# A helical minibinder against a histidine-bearing loop of carbonic anhydrase

A histidine, flanked by a glutamate and a leucine, sits in a surface loop of carbonic anhydrase from a Blastocatellia bacterium. This loop and a second one bearing adjacent phenylalanines form much of the site addressed by a 77-residue minibinder. The structures described here are computed, and every statement about binding is inferred from them without measurement.

Target sequence: MESHTLYVSKTRLKDLASEAVVVHCSDHRFQASFYEFLTEGLRLASYALQAVPGGGHFVTLEHLMPKFFSVNLQSLSFLLKRTASPRVILIGHDDCLFFKERVQFFFTEPGFNQKQVANLKKAQNALQERLPGKHIELYFADSMENGAIQYKIIRQD

Starting binder sequence: NDDLEIEKYKKTFRRLFREMKEAYDRGDEKAFEKAYDEFIDESKKFKKKFPEYYNDPLMYEVMKDNPFFRKRFYPYL

This is the structural model for those sequences.
């Protein structure tokens, strides 16, 4: 094949099997931080990614946005099957524009991020019913005044 | 007779979106939550009985006269 090579990556192709399928928002401000958290914080050797506006919040939109829900659920199912991943990781994040515009109005919790946490807990429960053999984890990326991003575990309690 | 029942559900969904908007405008969080919970319950019943009509065109139709919801969920229609 006669072609001009523009770039050769330092990384090598990994096995198809992965430790998790990760669902997080496509918000460009968080992509590098999500990668850092997943690879250095959680020490995942590999994961499949589903980046969509609002991330895991799609799971609770079945009745308001049926096609958005069904397409994203099919994508998640495809990734889980092909990678044989035992884990689903949902990461919410501070200042999620999708949640602000589409979802927050359905919650009464006192703060914006507390509303997101409540919705992600509902998403976890709904996914667990559909995926009984998977372990579903919730994390939240909280931005600080100095621009740092800290990650918190969300627990059902 | 399915057509009549489906129109009854649509009327219910339009009412619930209207109630949600009215509760939102006056800051009545409990009334908003009640209307939303009823919408979810009725939508589940609708999906079970009429799965082929449970789609985005239906949701747009019941939201389109409520700009608060239409603009947020179907902004391009």
């Amino acid at each position: 094949m006669e072609s001009h090579t523009l770039y050769v990556s330092k990384t090598r192709l990994k096995d198809l099997a992965s430790e998790a399928v990760v669902v997080h928002c496509s918000d460009h401000r968080f992509q590098a931080s999500f990668y850092e958290f997943l690879t250095e914080g959680l020490r995942l050797a590999s994961y499949a990614l589903q980046a969509v506006p609002g991330g895991g919040h799609f799971v609770t939109l079945e009745h308001l946005m049926p096609k958005f829900f069904s397409v994203n659920l099919q994508s998640l199912s495809f990734l889980l099957k092909r990678t044989a991943s035992p884990r689903v990781i949902l990461i919410g994040h501070d200042d999620c524009l999708f949640f602000k515009e589409r979802v927050q109005f359905f919650f009464t919790e006192p703060g914006f991020n507390q509303k997101q946490v409540a919705n992600l807990k509902k998403a976890q429960n709904a996914l667990q019913e559909r995926l009984p053999g998977k372990h579903i984890e919730l994390y939240f990326a909280d931005s600080m005044e100095n621009g740092a991003i800290q990650y918190k575990i969300i627990r059902q309690d | 007779n399915d057509d009549l029942e489906i129109e009854k559900y649509k009327k219910t969904f339009r009412r619930l979106f209207r109630e949600m908007k009215e509760a939102y405008d006056r800051g009545d969080e409990k009334a908003f939550e009640k209307a939303y919970d009823e919408f979810i319950d009725e939508s589940k019943k609708f999906k079970k009985k009429f799965p082929e009509y449970y789609n985005d065109p239906l949701m747009y139709e019941v939201m389109k006269d409520n700009p608060f919801f239409r603009k947020r969920f179907y902004p391009y229609l």

The histidine is target H63, and the phenylalanines are target F105 and F106. Changes always refer to the binder. Each mutant is made from, and compared with, the template, meaning the best design so far.

## Helix 4 and the histidine loop

R72Q alters an arginine in helix 4 that hydrogen-bonds to the backbone of target E101 and lies against target E101 and F105. The mutant is classified as affinity-reducing in the prediction, and the template stays. No reliable pose emerges. Glutamine is shorter and uncharged, and may be unable to reach the backbone while also covering the aromatic ring.

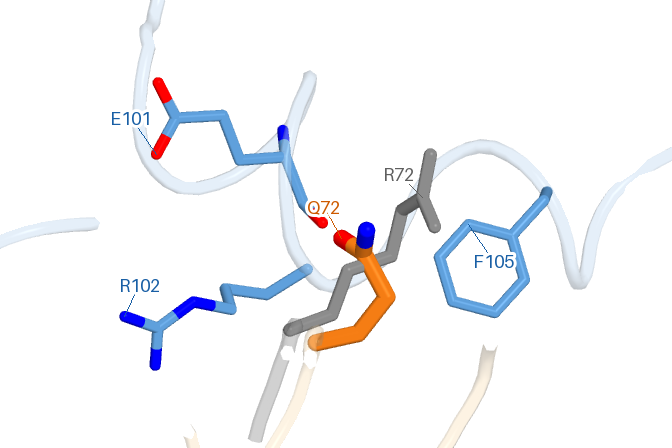
R72Q near target E101, R102 and F105, with the old side chain in gray, the new one in orange and target residues in blue. In every panel, a dashed line is a polar contact in that particular model; some don't hold up in repeat predictions, and the text doesn't count them.

F39H+K44E changes helix 2, where F39 rests on target H63 and L64, and K44 on target H63. The pair is predicted to strengthen binding greatly, and the mutant becomes the template. H39 hydrogen-bonds to the backbone of target H63, and E44 also hydrogen-bonds to that residue, despite lying near the like-charged target E62. Elsewhere, binder Y24 and E29 gain contact with target F106 and E29 bonds to target T108, while binder S43 loses its bond to target H63. Better polar pairing around the histidine is a plausible cause, but neither change can be credited alone.

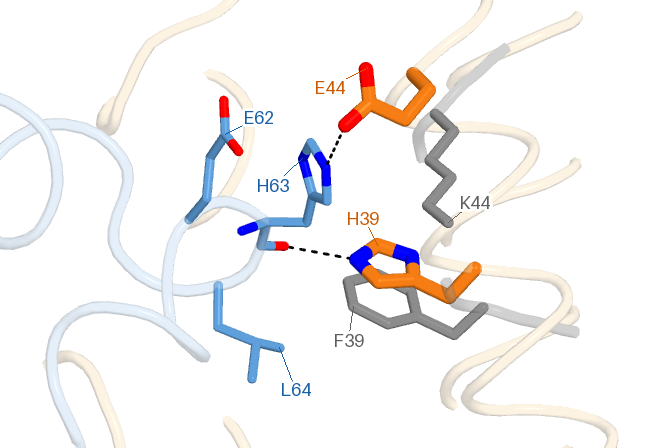
F39H+K44E beside target E62, H63 and L64.

## The phenylalanine pair and its surroundings

Y24K replaces a helix 1 tyrosine that lies across target F105 and F106. In silico, affinity is on par with the template, which is retained. K24 still touches both rings and adds a hydrogen bond to the backbone of target F105, while the bond from binder E29 to target T108 disappears. The long hydrocarbon stem of lysine probably stands in for the ring.

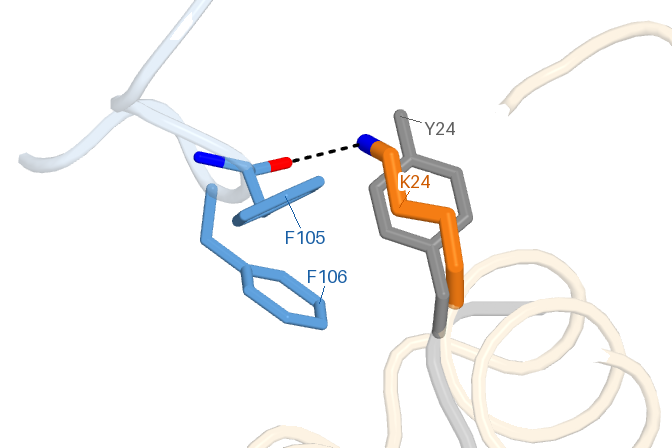
Y24K beside target F105 and F106.

P75Q affects a loop proline that only grazes target R102. Its predicted classification is strongly affinity-reducing. The complex cannot be placed with confidence, and so slight a contact does not explain the loss. Proline restricts the backbone and may hold the neighboring binder F73 and Y74 in position.

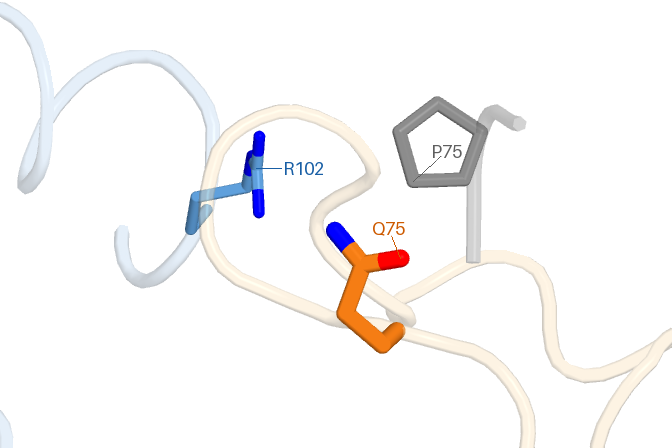
P75Q near target R102, with the mutant laid onto the earlier design's pose.

F17Y+Y24P alters helix 1 at F17, which contacts target L64, and at Y24, over target F105 and F106. The computed effect is to weaken binding severely. No dependable pose is found. Proline may distort the helix, and the added hydroxyl of Y17 may sit poorly against leucine, but these effects cannot be separated.

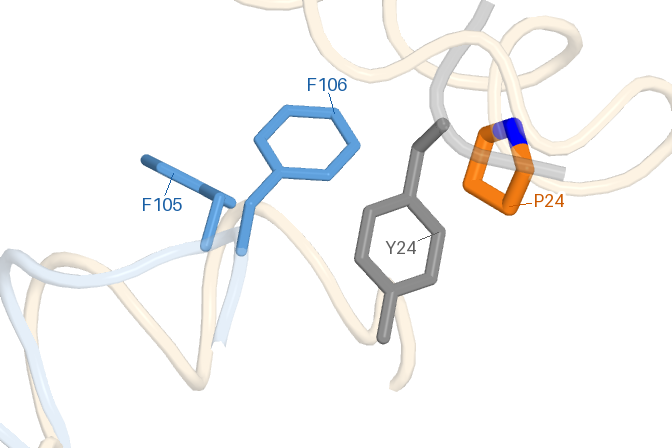
Y24P near target F105 and F106, with the mutant laid onto the earlier design's pose.

Y36H+I40L returns to helix 2, where Y36 leans on target L64 and I40 on target H63. Modelled affinity falls far below that of the template. L40 keeps its contact, whereas H36 scarcely reaches the leucine. A smaller, more polar ring probably covers it less well, although the altered branching at position 40 could also contribute.

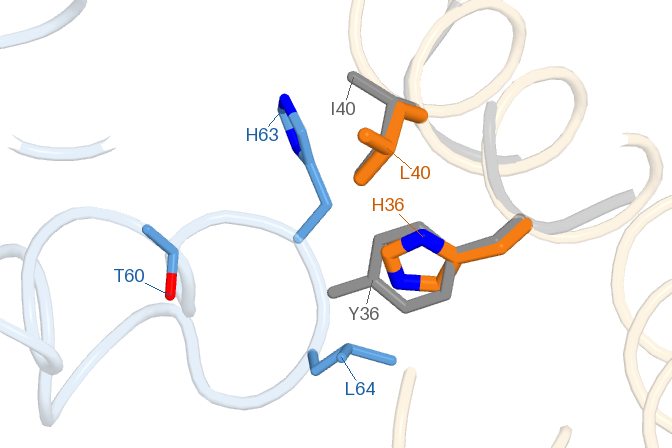
Y36H+I40L near target T60, H63 and L64.

Y24N+S43E replaces the tyrosine on target F105 and F106 and a helix 2 serine that touches target H63. The prediction classes this mutant as strongly affinity-reducing. Its pose is uncertain. Asparagine offers the rings little nonpolar surface, and glutamate may crowd the histidine while adding negative charge next to binder E44. Either could be responsible.

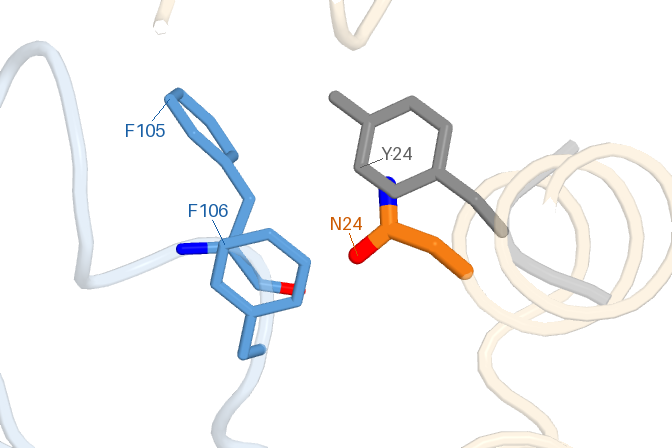
Y24N, one change of the pair, beside target F105 and F106.

R72Y revisits the helix 4 arginine, which in this template hydrogen-bonds to the backbone of target E101 and Q104 and lies against target R102 and F105. The change is expected to weaken binding greatly. As with glutamine, no convincing pose results. Neither an amide nor an aromatic ring substitutes, suggesting a need for arginine's flexible reach and its charged, hydrogen-donating tip.

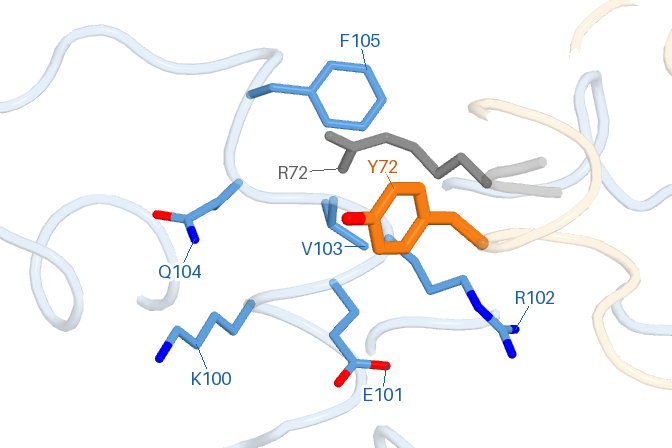
R72Y beside target K100, E101, R102, V103, Q104 and F105.

Y24F+Y74W changes the tyrosine over target F105 and F106 and a loop tyrosine that hydrogen-bonds to the backbone of target L64 and touches target M65. In silico, affinity declines sharply relative to the template. F24 retains both ring contacts, but W74 makes no persistent contact. Binder Y54 also leaves target P66, and binder R72 no longer lies against target R102. Loss of the Y74 hydroxyl bond is the likelier cause, though it is not isolated.

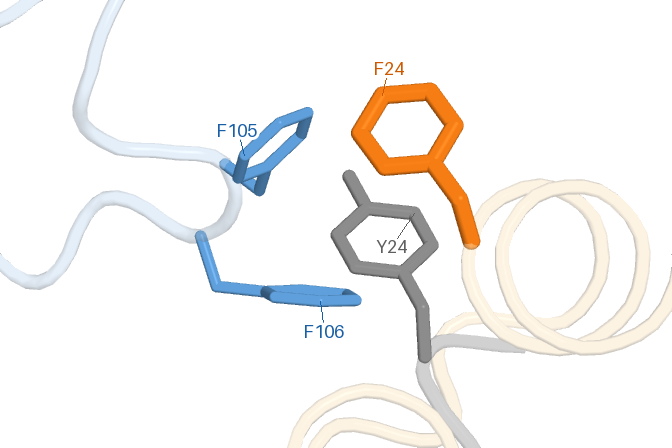
Y24F, one change of the pair, beside target F105 and F106.

Y24K+E44K combines lysine in place of the tyrosine on target F105 and F106 with reversal of the glutamate bonded to target H63. The computed classification is strongly affinity-reducing. No trustworthy pose is obtained. Since Y24K alone is tolerated, the loss may arise from E44K in this setting or from disturbing both ends of the interface at once.

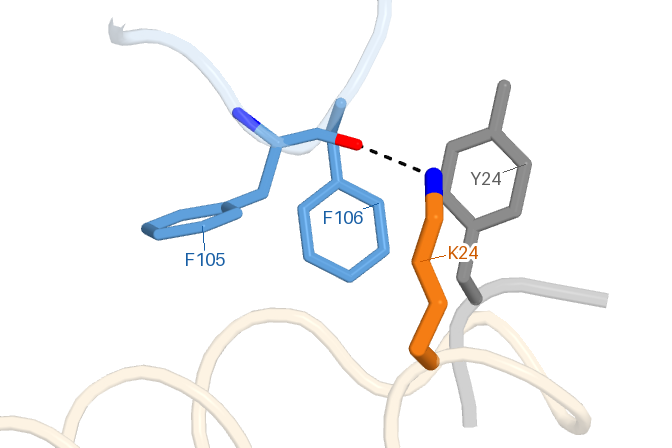
Y24K, as part of Y24K+E44K, beside target F105 and F106.

## The loop after helix 2 and the flanking helices

E29V+Y54R alters E29 in helix 2, which touches target F106, hydrogen-bonds to target T108 and forms a salt bridge with target K115. It also replaces loop residue Y54, which bonds to the backbone of target E62 and rests on target H63 and P66. Together the changes are predicted to weaken binding greatly. V29 merely touches target T108, and R54 finds no lasting partner. New contacts from binder S43 and N55 apparently do not compensate. Losing either the charge pair or the ring could explain the result.

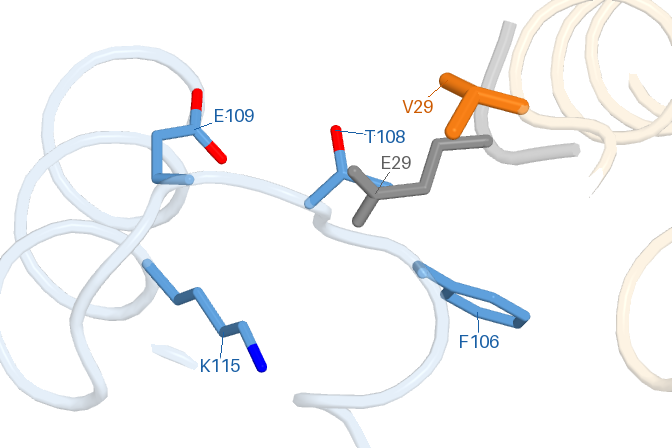
E29V, one change of the pair, near target F106, T108, E109 and K115.

Y54F removes only the hydroxyl from the tyrosine that bonds to the backbone of target E62 and covers target H63 and P66. Modelled affinity improves over the template, and this mutant takes its place. F54 lies against all three target residues, and binder R72 gains contact with target E101. The hydrogen bond appears dispensable, perhaps because the ring settles better without having to satisfy a polar group.

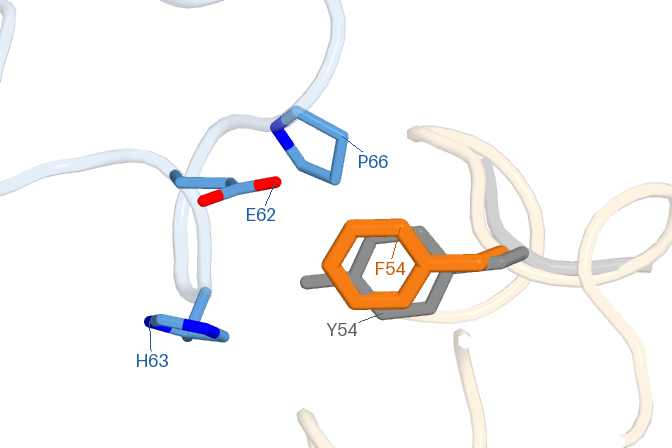
Y54F beside target E62, H63 and P66.

E44K+F68W reverses the charge of the glutamate bonded to target H63 and enlarges a helix 4 ring resting on target F105. The mutant is classified as affinity-neutral in the prediction and is not carried forward. K44 touches the histidine without bonding to it, and W68 stays on target F105. Binder S43 regains its bond to target H63 and binder P75 meets target R102, while binder M63 leaves target L64. These shifts, with relief of the repulsion from target E62, may balance out. Glutamate at position 44 thus seems replaceable in some settings.

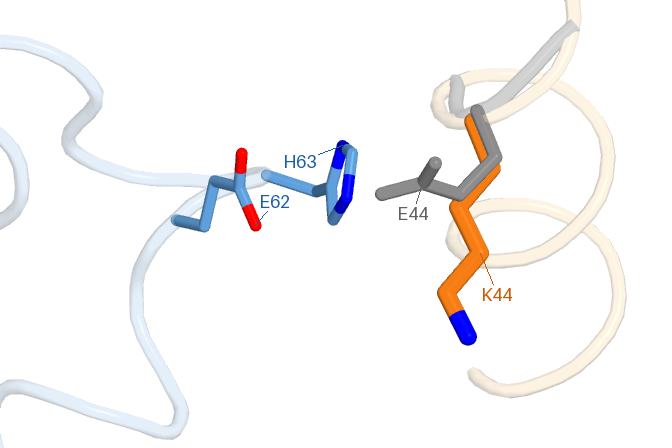
E44K, as part of E44K+F68W, beside target E62 and H63.

F54N puts a small amide in place of the ring on target E62, H63 and P66. The predicted effect is much weaker binding. N54 holds no stable contact, although binder N55 moves against target P66. Farther away, binder Y24 and E29 leave target F106, and E29 loses its bond to target T108. This single change suggests that the ring helps seat the whole binder.

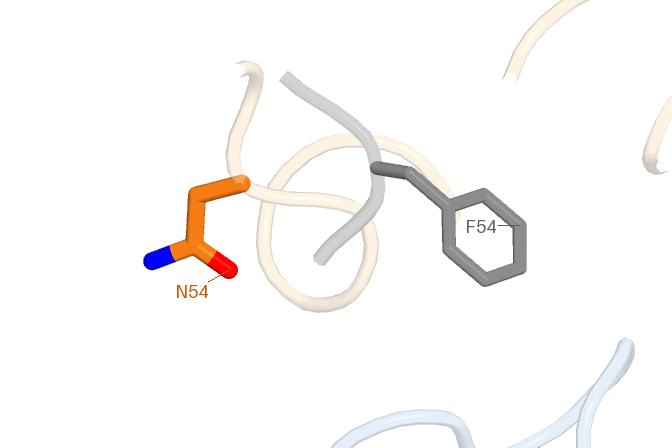
F54N, with the old binder laid onto the new pose and no target residue close enough to be drawn.

H39Y+F54Q replaces the histidine bonded to the backbone of target H63 and the ring spanning target E62, H63 and P66. In silico, affinity drops far below that of the template. Y39 preserves the backbone bond and the contact with target H63, while Q54 has no consistent partner. Binder E29 again loses its bond to target T108. The resemblance to F54N points to position 54, without excluding a cost from the larger Y39.

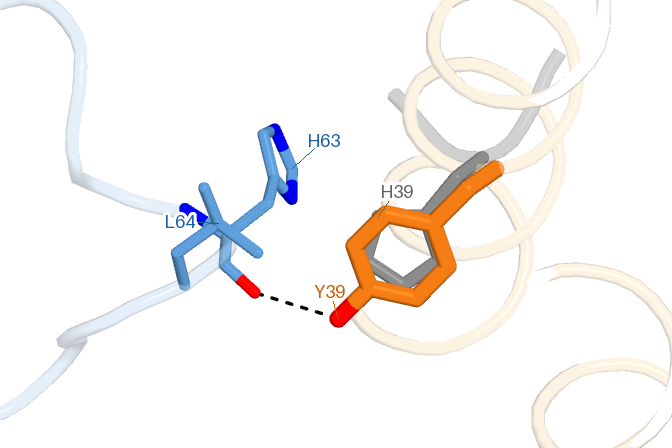
H39Y, one change of the pair, beside target H63 and L64.

F32N+E44D shortens side chains in helix 2, where F32 sits on target F105 and F106 and E44 both touches and bonds to target H63. Its predicted classification is strongly affinity-reducing. N32 only brushes target F105. D44 keeps the hydrogen bond and the unfavorable proximity to target E62, but no longer rests against the histidine. Binder Y24 and E29 give way to M20 and Y36 at target F106. Loss of the aromatic cover probably drives this rearrangement, although aspartate may share the cost.

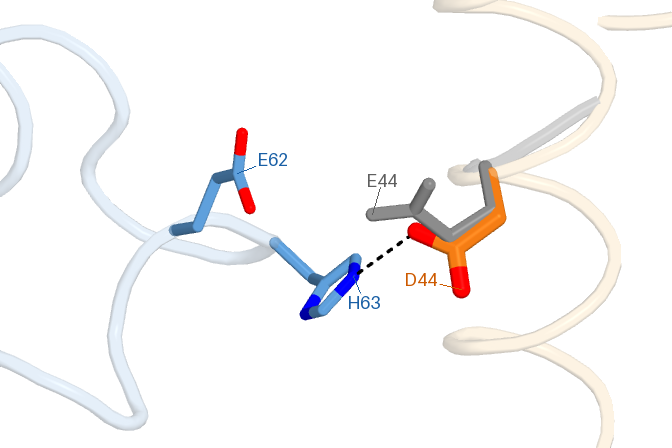
E44D, one change of the pair, beside target E62 and H63.

## The interface as a whole

The best design carries F39H+K44E+Y54F. Its interface is modelled with confidence, and it is predicted to bind far better than the starting design.

Final binder sequence: NDDLEIEKYKKTFRRLFREMKEAYDRGDEKAFEKAYDEHIDESEKFKKKFPEYFNDPLMYEVMKDNPFFRKRFYPYL

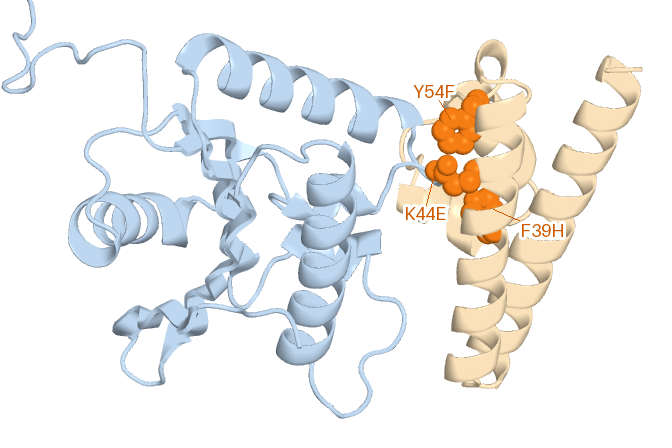
The final complex, with the target in pale blue, the binder in pale orange and side chains that differ from the start as orange spheres.

At the histidine loop, the predictions favor an aromatic ring at binder position 54, with phenylalanine ahead of tyrosine. Every mutant with asparagine, glutamine or arginine there fares much worse. Binder H39 and E44 are favored as a pair for hydrogen bonding to target H63, although lysine at 44 is tolerated alongside W68. Target L64 is covered by the large side chains of binder F17, Y36, M63 and F73, and its backbone is bonded to binder Y74.

At target F105 and F106, the predictions favor broad nonpolar contact from binder F32, F68 and Y24, with lysine an acceptable lone substitute at 24. Along the edge, they favor keeping binder R72 for the backbone of target E101 and Q104, and P75 in the loop that follows. Binder E29, paired with target T108 and K115, is also worth retaining, though its evidence, like that for F17, F32, Y36 and Y74, comes from paired changes. The predictions argue against short polar side chains in place of interface rings, proline within helix 1, and replacement of R72 or P75.